Researcher: This site mixes charged side chains with a few greasy ones, mostly along helices. A binder has to cover the hydrocarbon without stranding a charge away from water. The target is a ribonuclease P protein component, and the binder is a nanobody.

Target sequence: MRQGLKFSGDFFDLYVRKRETDAVSSRLAVRVPKKSGNAVQRNRIKRLAREVFRCLRPNLKASADLLVLVRPKPGASTVSYSRMEENFTELCRNSGLLP

Starting nanobody: QVQLVESGGGLVQPGGRLRLSCAASGFTFSNAYMQWYRQSPGTERELVAAITPFFGRTDYGDSVKGRFTISRDNAKTTVYLEMNSLKPEDTATYYCSARANFKEYWGRGTQVTVSS

The two are predicted to dock like this:
């Protein structure tokens, strides 16, 4: 597991690997296990994570590769936008990507 | 020490309005996910409204959508709940809640009673 440092939220883990240069934009990958919800729910949570990231990216203090790994347990893909935003921003703060 | 102090509760007639306030201290308010919950005797607490710290996005419980509005004032470290078109079923103790750094904090609550 050489995906960078792990920061755990309520329903997903965020893996952060800071890039050596800020010349390239931060990137996001999202993994949503089948155990976390049905296909509709899983596709929705992917879209939510990507939307939160798109809004947040201009505010990140450093360029990083980010991986959102949703937990493989029932209900992990059913969270609201506000819960996704709250978790995502708090994990970015804990990793040093936000103040 | 974290403090959340609710105010603005009271007795109001059906169809009436109230504005709840929650004054917060002891944490970085601008980073906190703020929520209102309510609870009637014999029931579980239910989410009423939530507002995110960074983008100000809101969520509402289904029973209050279109009638209640959550807002926040970071300069005053206060969150509000504007309650319109109140119904007897809105009668409950209303609690302010904050989440910061994955820790959850609760106020002591304020009573709202909607009755003729």
């Amino acid at each position: 597991m050489r995906q960078g440092l792990k920061f755990s939220g309520d329903f997903f883990d965020l893996y952060v690997r800071k890039r050596e240069t800020d010349a390239v934009s931060s990137r996001l990958a999202v993994r949503v296990p089948k155990k976390s919800g049905n296909a509709v729910q899983r596709n929705r949570i992917k879209r939510l994570a990507r939307e939160v990231f798109r809004c947040l990216r201009p505010n990140l203090k450093a360029s990083a590769d980010l991986l959102v790994l949703v937990r493989p347990k029932p209900g992990a893909s059913t969270v609201s936008y506000s819960r996704m935003e709250e978790n995502f921003t708090e994990l970015c703060r804990n990793s040093g990507l936000l103040p | 020490q974290v403090q959340l102090v609710e105010s603005g509760g009271g007795l109001v007639q059906p169809g009436g309005r109230l504005r709840l306030s929650c004054a917060a201290s002891g944490f970085t308010f601008s980073n906190a996910y703020m929520q209102w919950y309510r609870q009637s005797p014999g029931t579980e607490r239910e989410l009423v409204a939530a507002i995110t710290p960074f983008f100000g996005r809101t969520d509402y419980g289904d029973s209050v959508k279109g009638r209640f509005t959550i807002s926040r004032d970071n300069a005053k470290t206060t969150v509000y709940l504007e309650m319109n078109s109140l119904k007897p079923e809105d009668t409950a103790t209303y609690y302010c809640s904050a989440r910061a750094n994955f820790k959850e904090y609760w106020g002591r609550g304020t009573q709202v009673t909607v009755s003729s």

How do they meet?

Modeller: All the structures and outcomes here are computational predictions, and none is a laboratory measurement. Numbering runs sequentially along each chain, not by an antibody scheme. The binder's CDR1 lies against target S82, R83, E86 and R93. CDR2 covers the region around C55, L56, Y81 and E85, while CDR3 reaches D10, E90 and L91. Each design is compared with its parent, the best one so far.

Researcher: What does F55L in the binder's CDR2 do?

Modeller: The modelled interaction gets much weaker. F55 rests against target C55, L56 and E85, and its backbone hydrogen-bonds to E85. With leucine, no reliable binding arrangement emerges. Leucine is also hydrophobic, so the patch probably needs the reach or flat face of the ring.

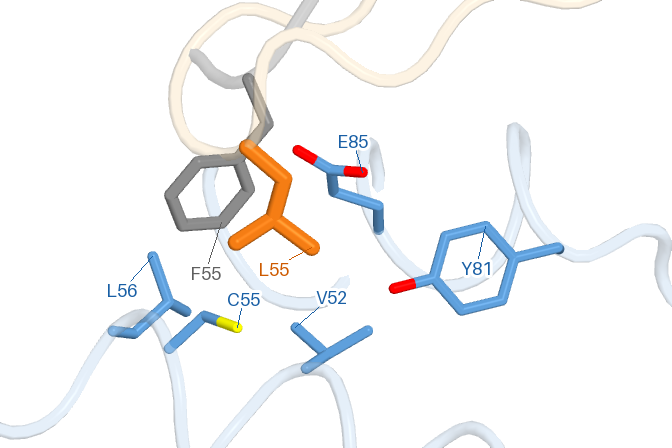
F55L is shown by target C55, L56 and E85, with the old side chain gray, the new one orange and target residues blue. Throughout, dashed lines are the polar contacts of just the one model drawn; only those that persist from model to model count as bonds in the text.

Researcher: And R99N, in CDR3?

Modeller: That design is expected to be a far weaker binder. R99 forms salt bridges with target D10 and E86, despite the like charge of R83 nearby. Asparagine is shorter and neutral, so it can replace neither bridge, and the complex becomes uncertain. The two attractions appear to outweigh the repulsion.

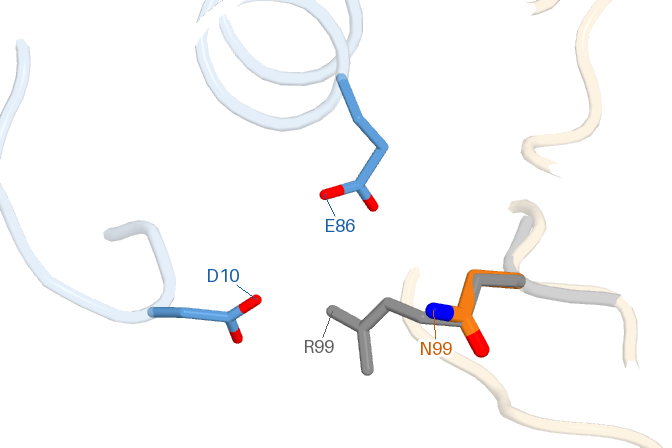
R99N is laid onto the parent's pose beside target D10 and E86.

Researcher: How does F102Y, also in CDR3, fare?

Modeller: It underperforms badly in silico. F102 nestles among target G9, D10, N87, E90 and L91, whereas the tyrosine version has no dependable placement. The only addition is a hydroxyl, which may lack room or a hydrogen-bond partner in that recess.

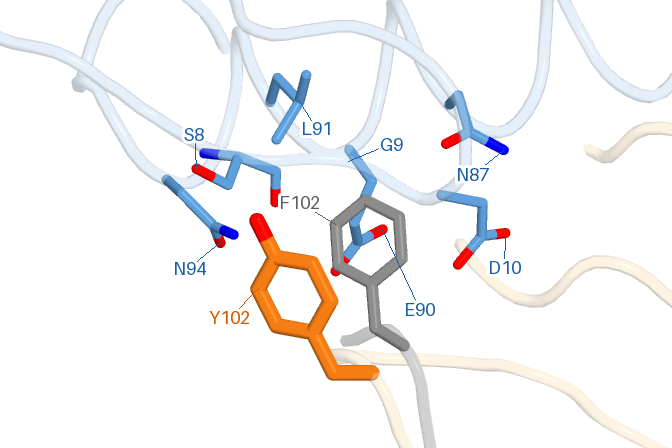
F102Y is overlaid on the parent's pose among target G9, D10, N87, E90 and L91.

Researcher: What about D59Y in CDR2 together with N101S in CDR3?

Modeller: Together they make the modelled interaction far weaker. D59 hydrogen-bonds to target S80 and S82, and N101 bonds through its backbone to E90. The variant has no well-defined complex. Replacing a small carboxylate with a bulky ring could disrupt the serine bonds, while a backbone bond might survive substitution, but neither change is tested alone.

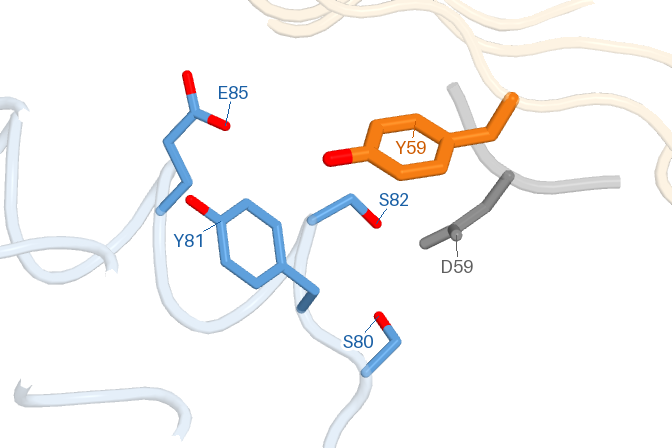
D59Y is shown near target S80, Y81, S82 and E85.

Researcher: What happens with R57A in CDR2?

Modeller: A much weaker binder is expected. R57 lies against target Y81, hydrogen-bonds to it and forms a salt bridge with E85. Alanine has neither the length nor the charge for these jobs, which probably explains why the nanobody no longer docks convincingly.

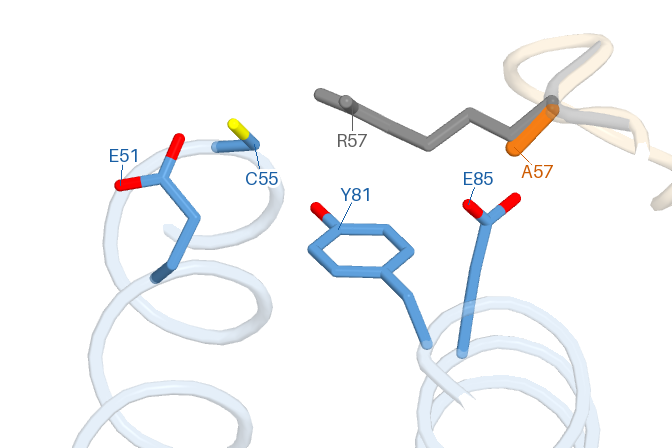
R57A is placed on the parent's pose near target E51, Y81 and E85.

Researcher: And F102R?

Modeller: In silico, it underperforms by a wide margin. The ring's contacts from target G9 to L91 give way to an unresolved complex. Although D10 and E90 are acidic, a neighbouring acid does not guarantee a salt bridge. Taken with tyrosine, this suggests that the recess prefers a nonpolar occupant.

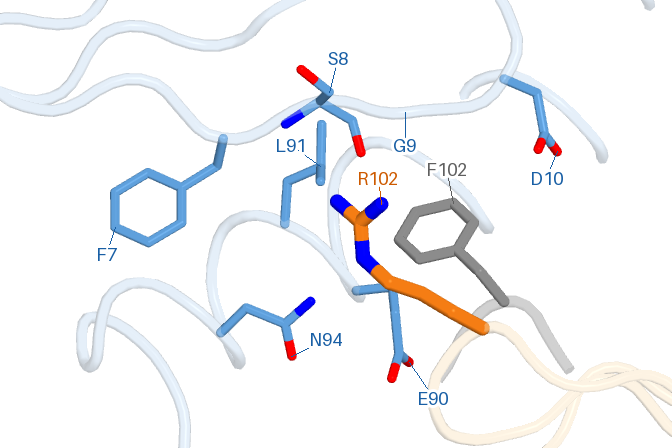
F102R is laid onto the parent's pose near target D10, E90 and L91.

Researcher: What comes of P53A in CDR2?

Modeller: The modelled interaction gets much stronger, and this design becomes the parent. Neither proline nor alanine makes lasting contact with the target, so direct contacts do not explain the gain. Proline restricts the backbone, and removing it may let binder T52, F54 and F55 settle more comfortably.

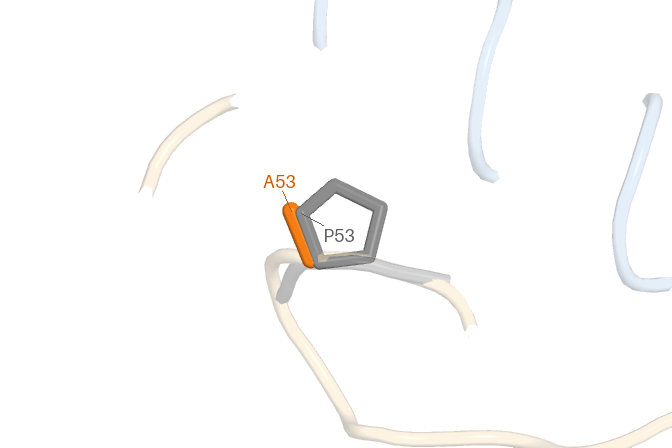
P53A is shown with no target residue close enough to draw.

Researcher: With A53 in place, what does F55K do?

Modeller: It is expected to be a far weaker binder. The ring's fit against target C55, L56 and E85 is replaced by no trustworthy arrangement. Lysine could in principle pair with E85, but it probably covers the cysteine and leucine poorly, and its charge is costly to bury.

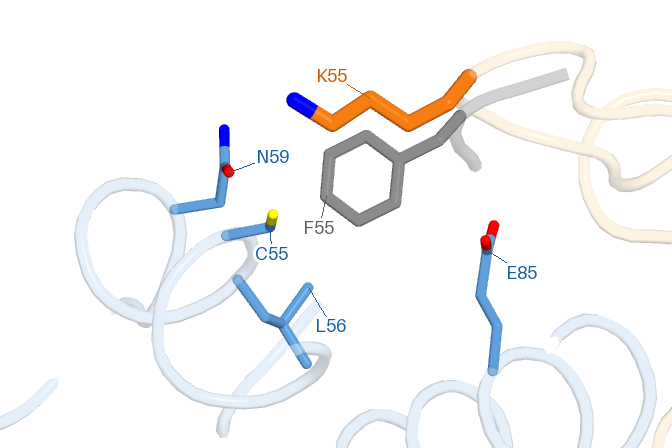
F55K is overlaid on the parent's pose beside target C55, L56 and E85.

Researcher: How about F54Y with R57P, both in CDR2?

Modeller: The pair heavily underperforms the parent in silico. Here F54 touches target L56, N59, T89 and L98, while R57 holds Y81 and E85. The variant cannot be placed with confidence. Proline removes the arginine's charge and constrains the backbone, which could suffice given the alanine result. The effect of tyrosine remains unknown.

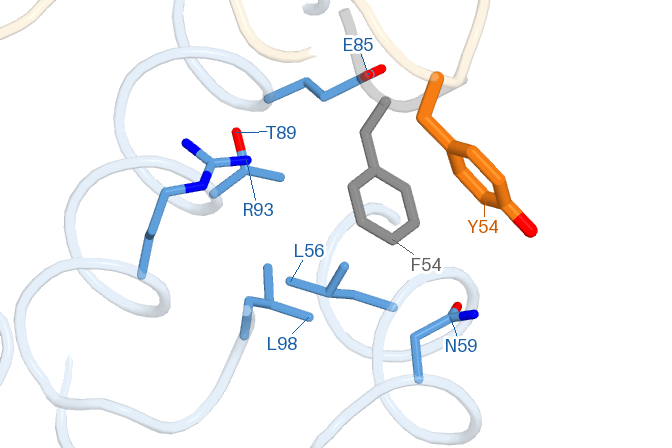
F54Y is laid onto the parent's pose near target L56, N59, T89 and L98.

Researcher: And Q35F, at the end of CDR1, combined with F102Y?

Modeller: The modelled interaction gets far weaker. Q35 only grazes target R83, while F102 fills the recess by G9 and L91, and the double change leaves the docking unclear. F102Y alone has a similar effect on the starting design, so this says little about Q35F.

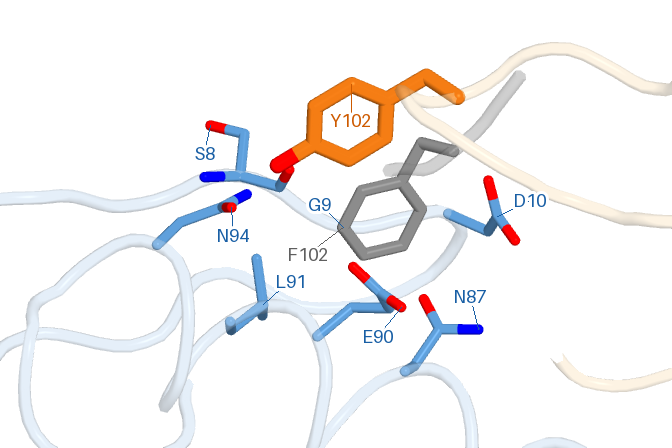
F102Y is placed on the parent's pose among target G9, D10, N87, E90 and L91.

Researcher: What about F54M in CDR2 with K103R in CDR3?

Modeller: This design is expected to be a stronger binder, and both changes carry forward. M54 touches the same target residues as the ring it replaces: L56, N59, T89 and L98. Its flexible, nonpolar chain may follow that surface more closely. Position 103 makes no persistent contact as lysine or arginine. The contacts therefore do not settle which change deserves credit.

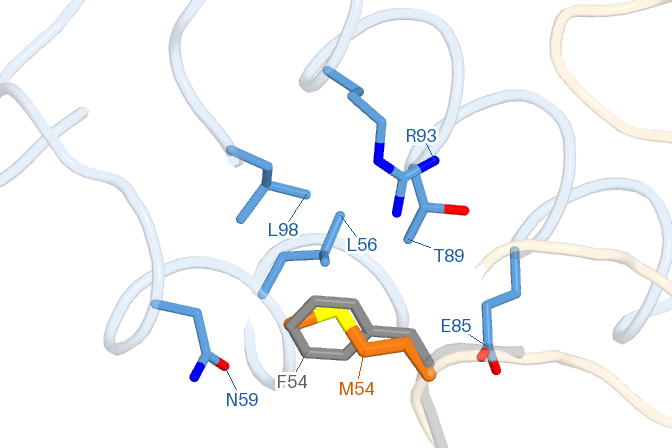
F54M is shown against target L56, N59, T89 and L98.

Researcher: On that parent, how does F55I do?

Modeller: It underperforms severely in silico. Where phenylalanine covers target C55 and L56 and bonds through its backbone to E85, isoleucine yields no credible complex. It is nonpolar, but shorter and branched next to the backbone. As with leucine, greasiness without the ring's shape seems insufficient.

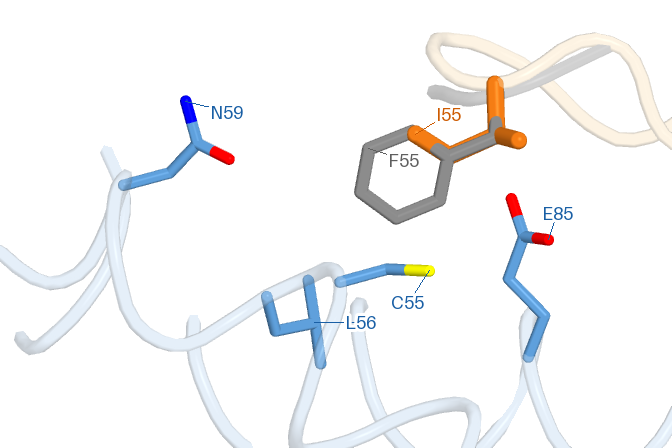
F55I is overlaid on the parent's pose beside target C55, L56 and E85.

Researcher: What does Y33E in CDR1 do?

Modeller: The modelled interaction gets much weaker. Y33 hydrogen-bonds to target S82 and leans on S82, R83 and E86. With glutamate, the binding mode is undetermined. An acid might seem a match for R83, but it would also sit near E86, where repulsion and the cost of shedding water may dominate.

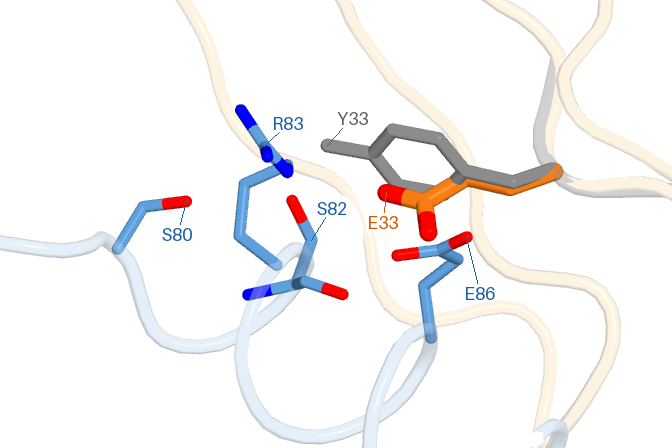
Y33E is laid onto the parent's pose near target S82, R83 and E86.

Researcher: And R57V?

Modeller: Expect a much weaker binder. The arginine's contacts with target Y81 and E85 have no reliable counterpart in the variant. Valine offers more hydrocarbon than alanine, yet it too is short and uncharged, so this position probably needs reach and a positive tip.

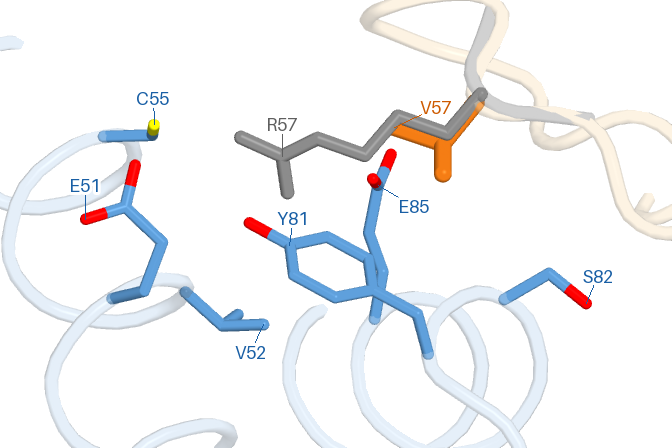
R57V is placed on the parent's pose near target E51, Y81 and E85.

Researcher: How does Y33L fare?

Modeller: It outperforms in silico and becomes the parent. Leucine keeps contact with target S82 and E86, giving up the tyrosine's hydrogen bond and its contact with R83. Elsewhere, binder T52 now touches Y81, the M54 backbone bonds to E85, and R99 lies against R83, while D59 loses its bond to S80. A smaller, uncharged side chain may let the surrounding loops seat better without the charge penalty suspected for glutamate.

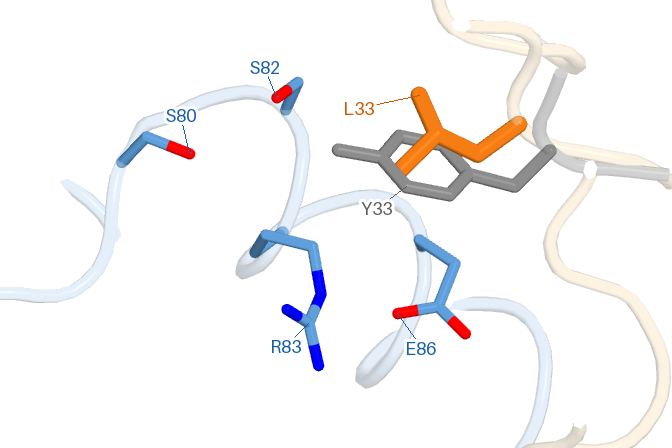
Y33L is shown beside target S80, S82, R83 and E86.

Researcher: What about F55Y together with R57L?

Modeller: That design is expected to be a far weaker binder. In the parent, F55 sits on target C55, L56 and E85, and R57 holds Y81, with its salt bridge now going to E51. The variant docks differently. Y55 touches R47, R50 and E51, with a backbone bond to E51, while L57 touches R47 and L48. Two anchors change at once, so neither can be blamed alone, and the new contacts apparently do not compensate.

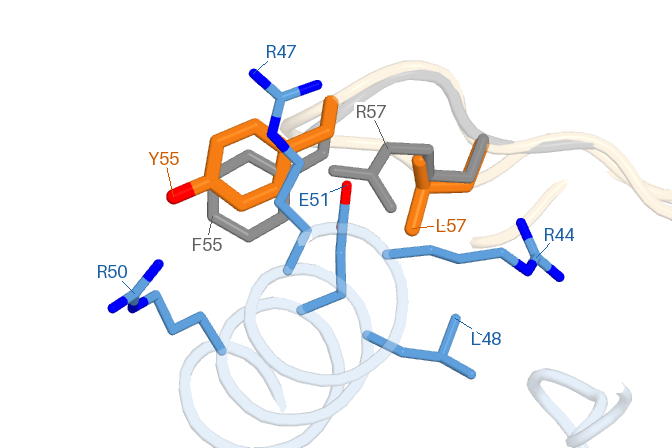
F55Y and R57L are shown with the parent laid onto the new pose, near target R47, L48, R50 and E51.

Researcher: Which design is best overall?

Modeller: The one carrying Y33L, P53A, F54M and K103R. It greatly outperforms the starting nanobody in silico, and its interface is predicted with confidence.

Final nanobody: QVQLVESGGGLVQPGGRLRLSCAASGFTFSNALMQWYRQSPGTERELVAAITAMFGRTDYGDSVKGRFTISRDNAKTTVYLEMNSLKPEDTATYYCSARANFREYWGRGTQVTVSS

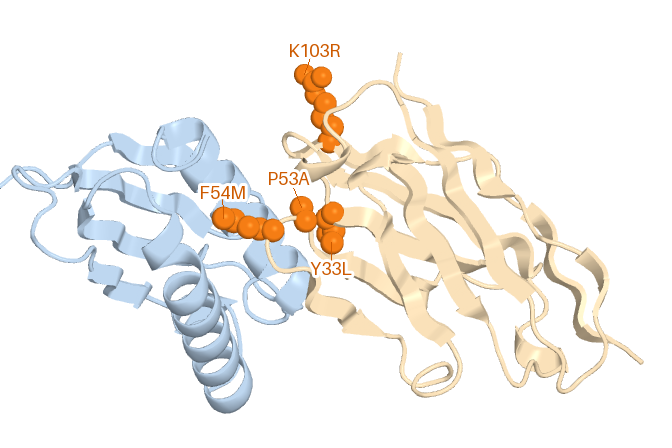
The final complex shows the target in pale blue, the binder in pale orange and the changed side chains as orange spheres.

Researcher: So what does this target want from a binder?

Modeller: The predictions favor two phenylalanine anchors, binder F55 on target C55 and L56, and F102 in the recess by G9 and L91. They also favor long, positive side chains: R57 beside Y81 and a nearby glutamate, and R99 bridging D10 and E86. Binder N31, T52, D59 and N101 supply hydrogen bonds to target R93, E85, S82 and E90 respectively, though none is tested alone.

Around those anchors, the predictions favor nonpolar leucine over tyrosine at 33 and alanine over proline at 53. Methionine suits the patch under 54, with the caveat that it comes paired with R103. They argue against aliphatic or charged replacements at 55, a hydroxyl or charge at 102, an acid at 33, and short, neutral side chains in place of R57 or R99.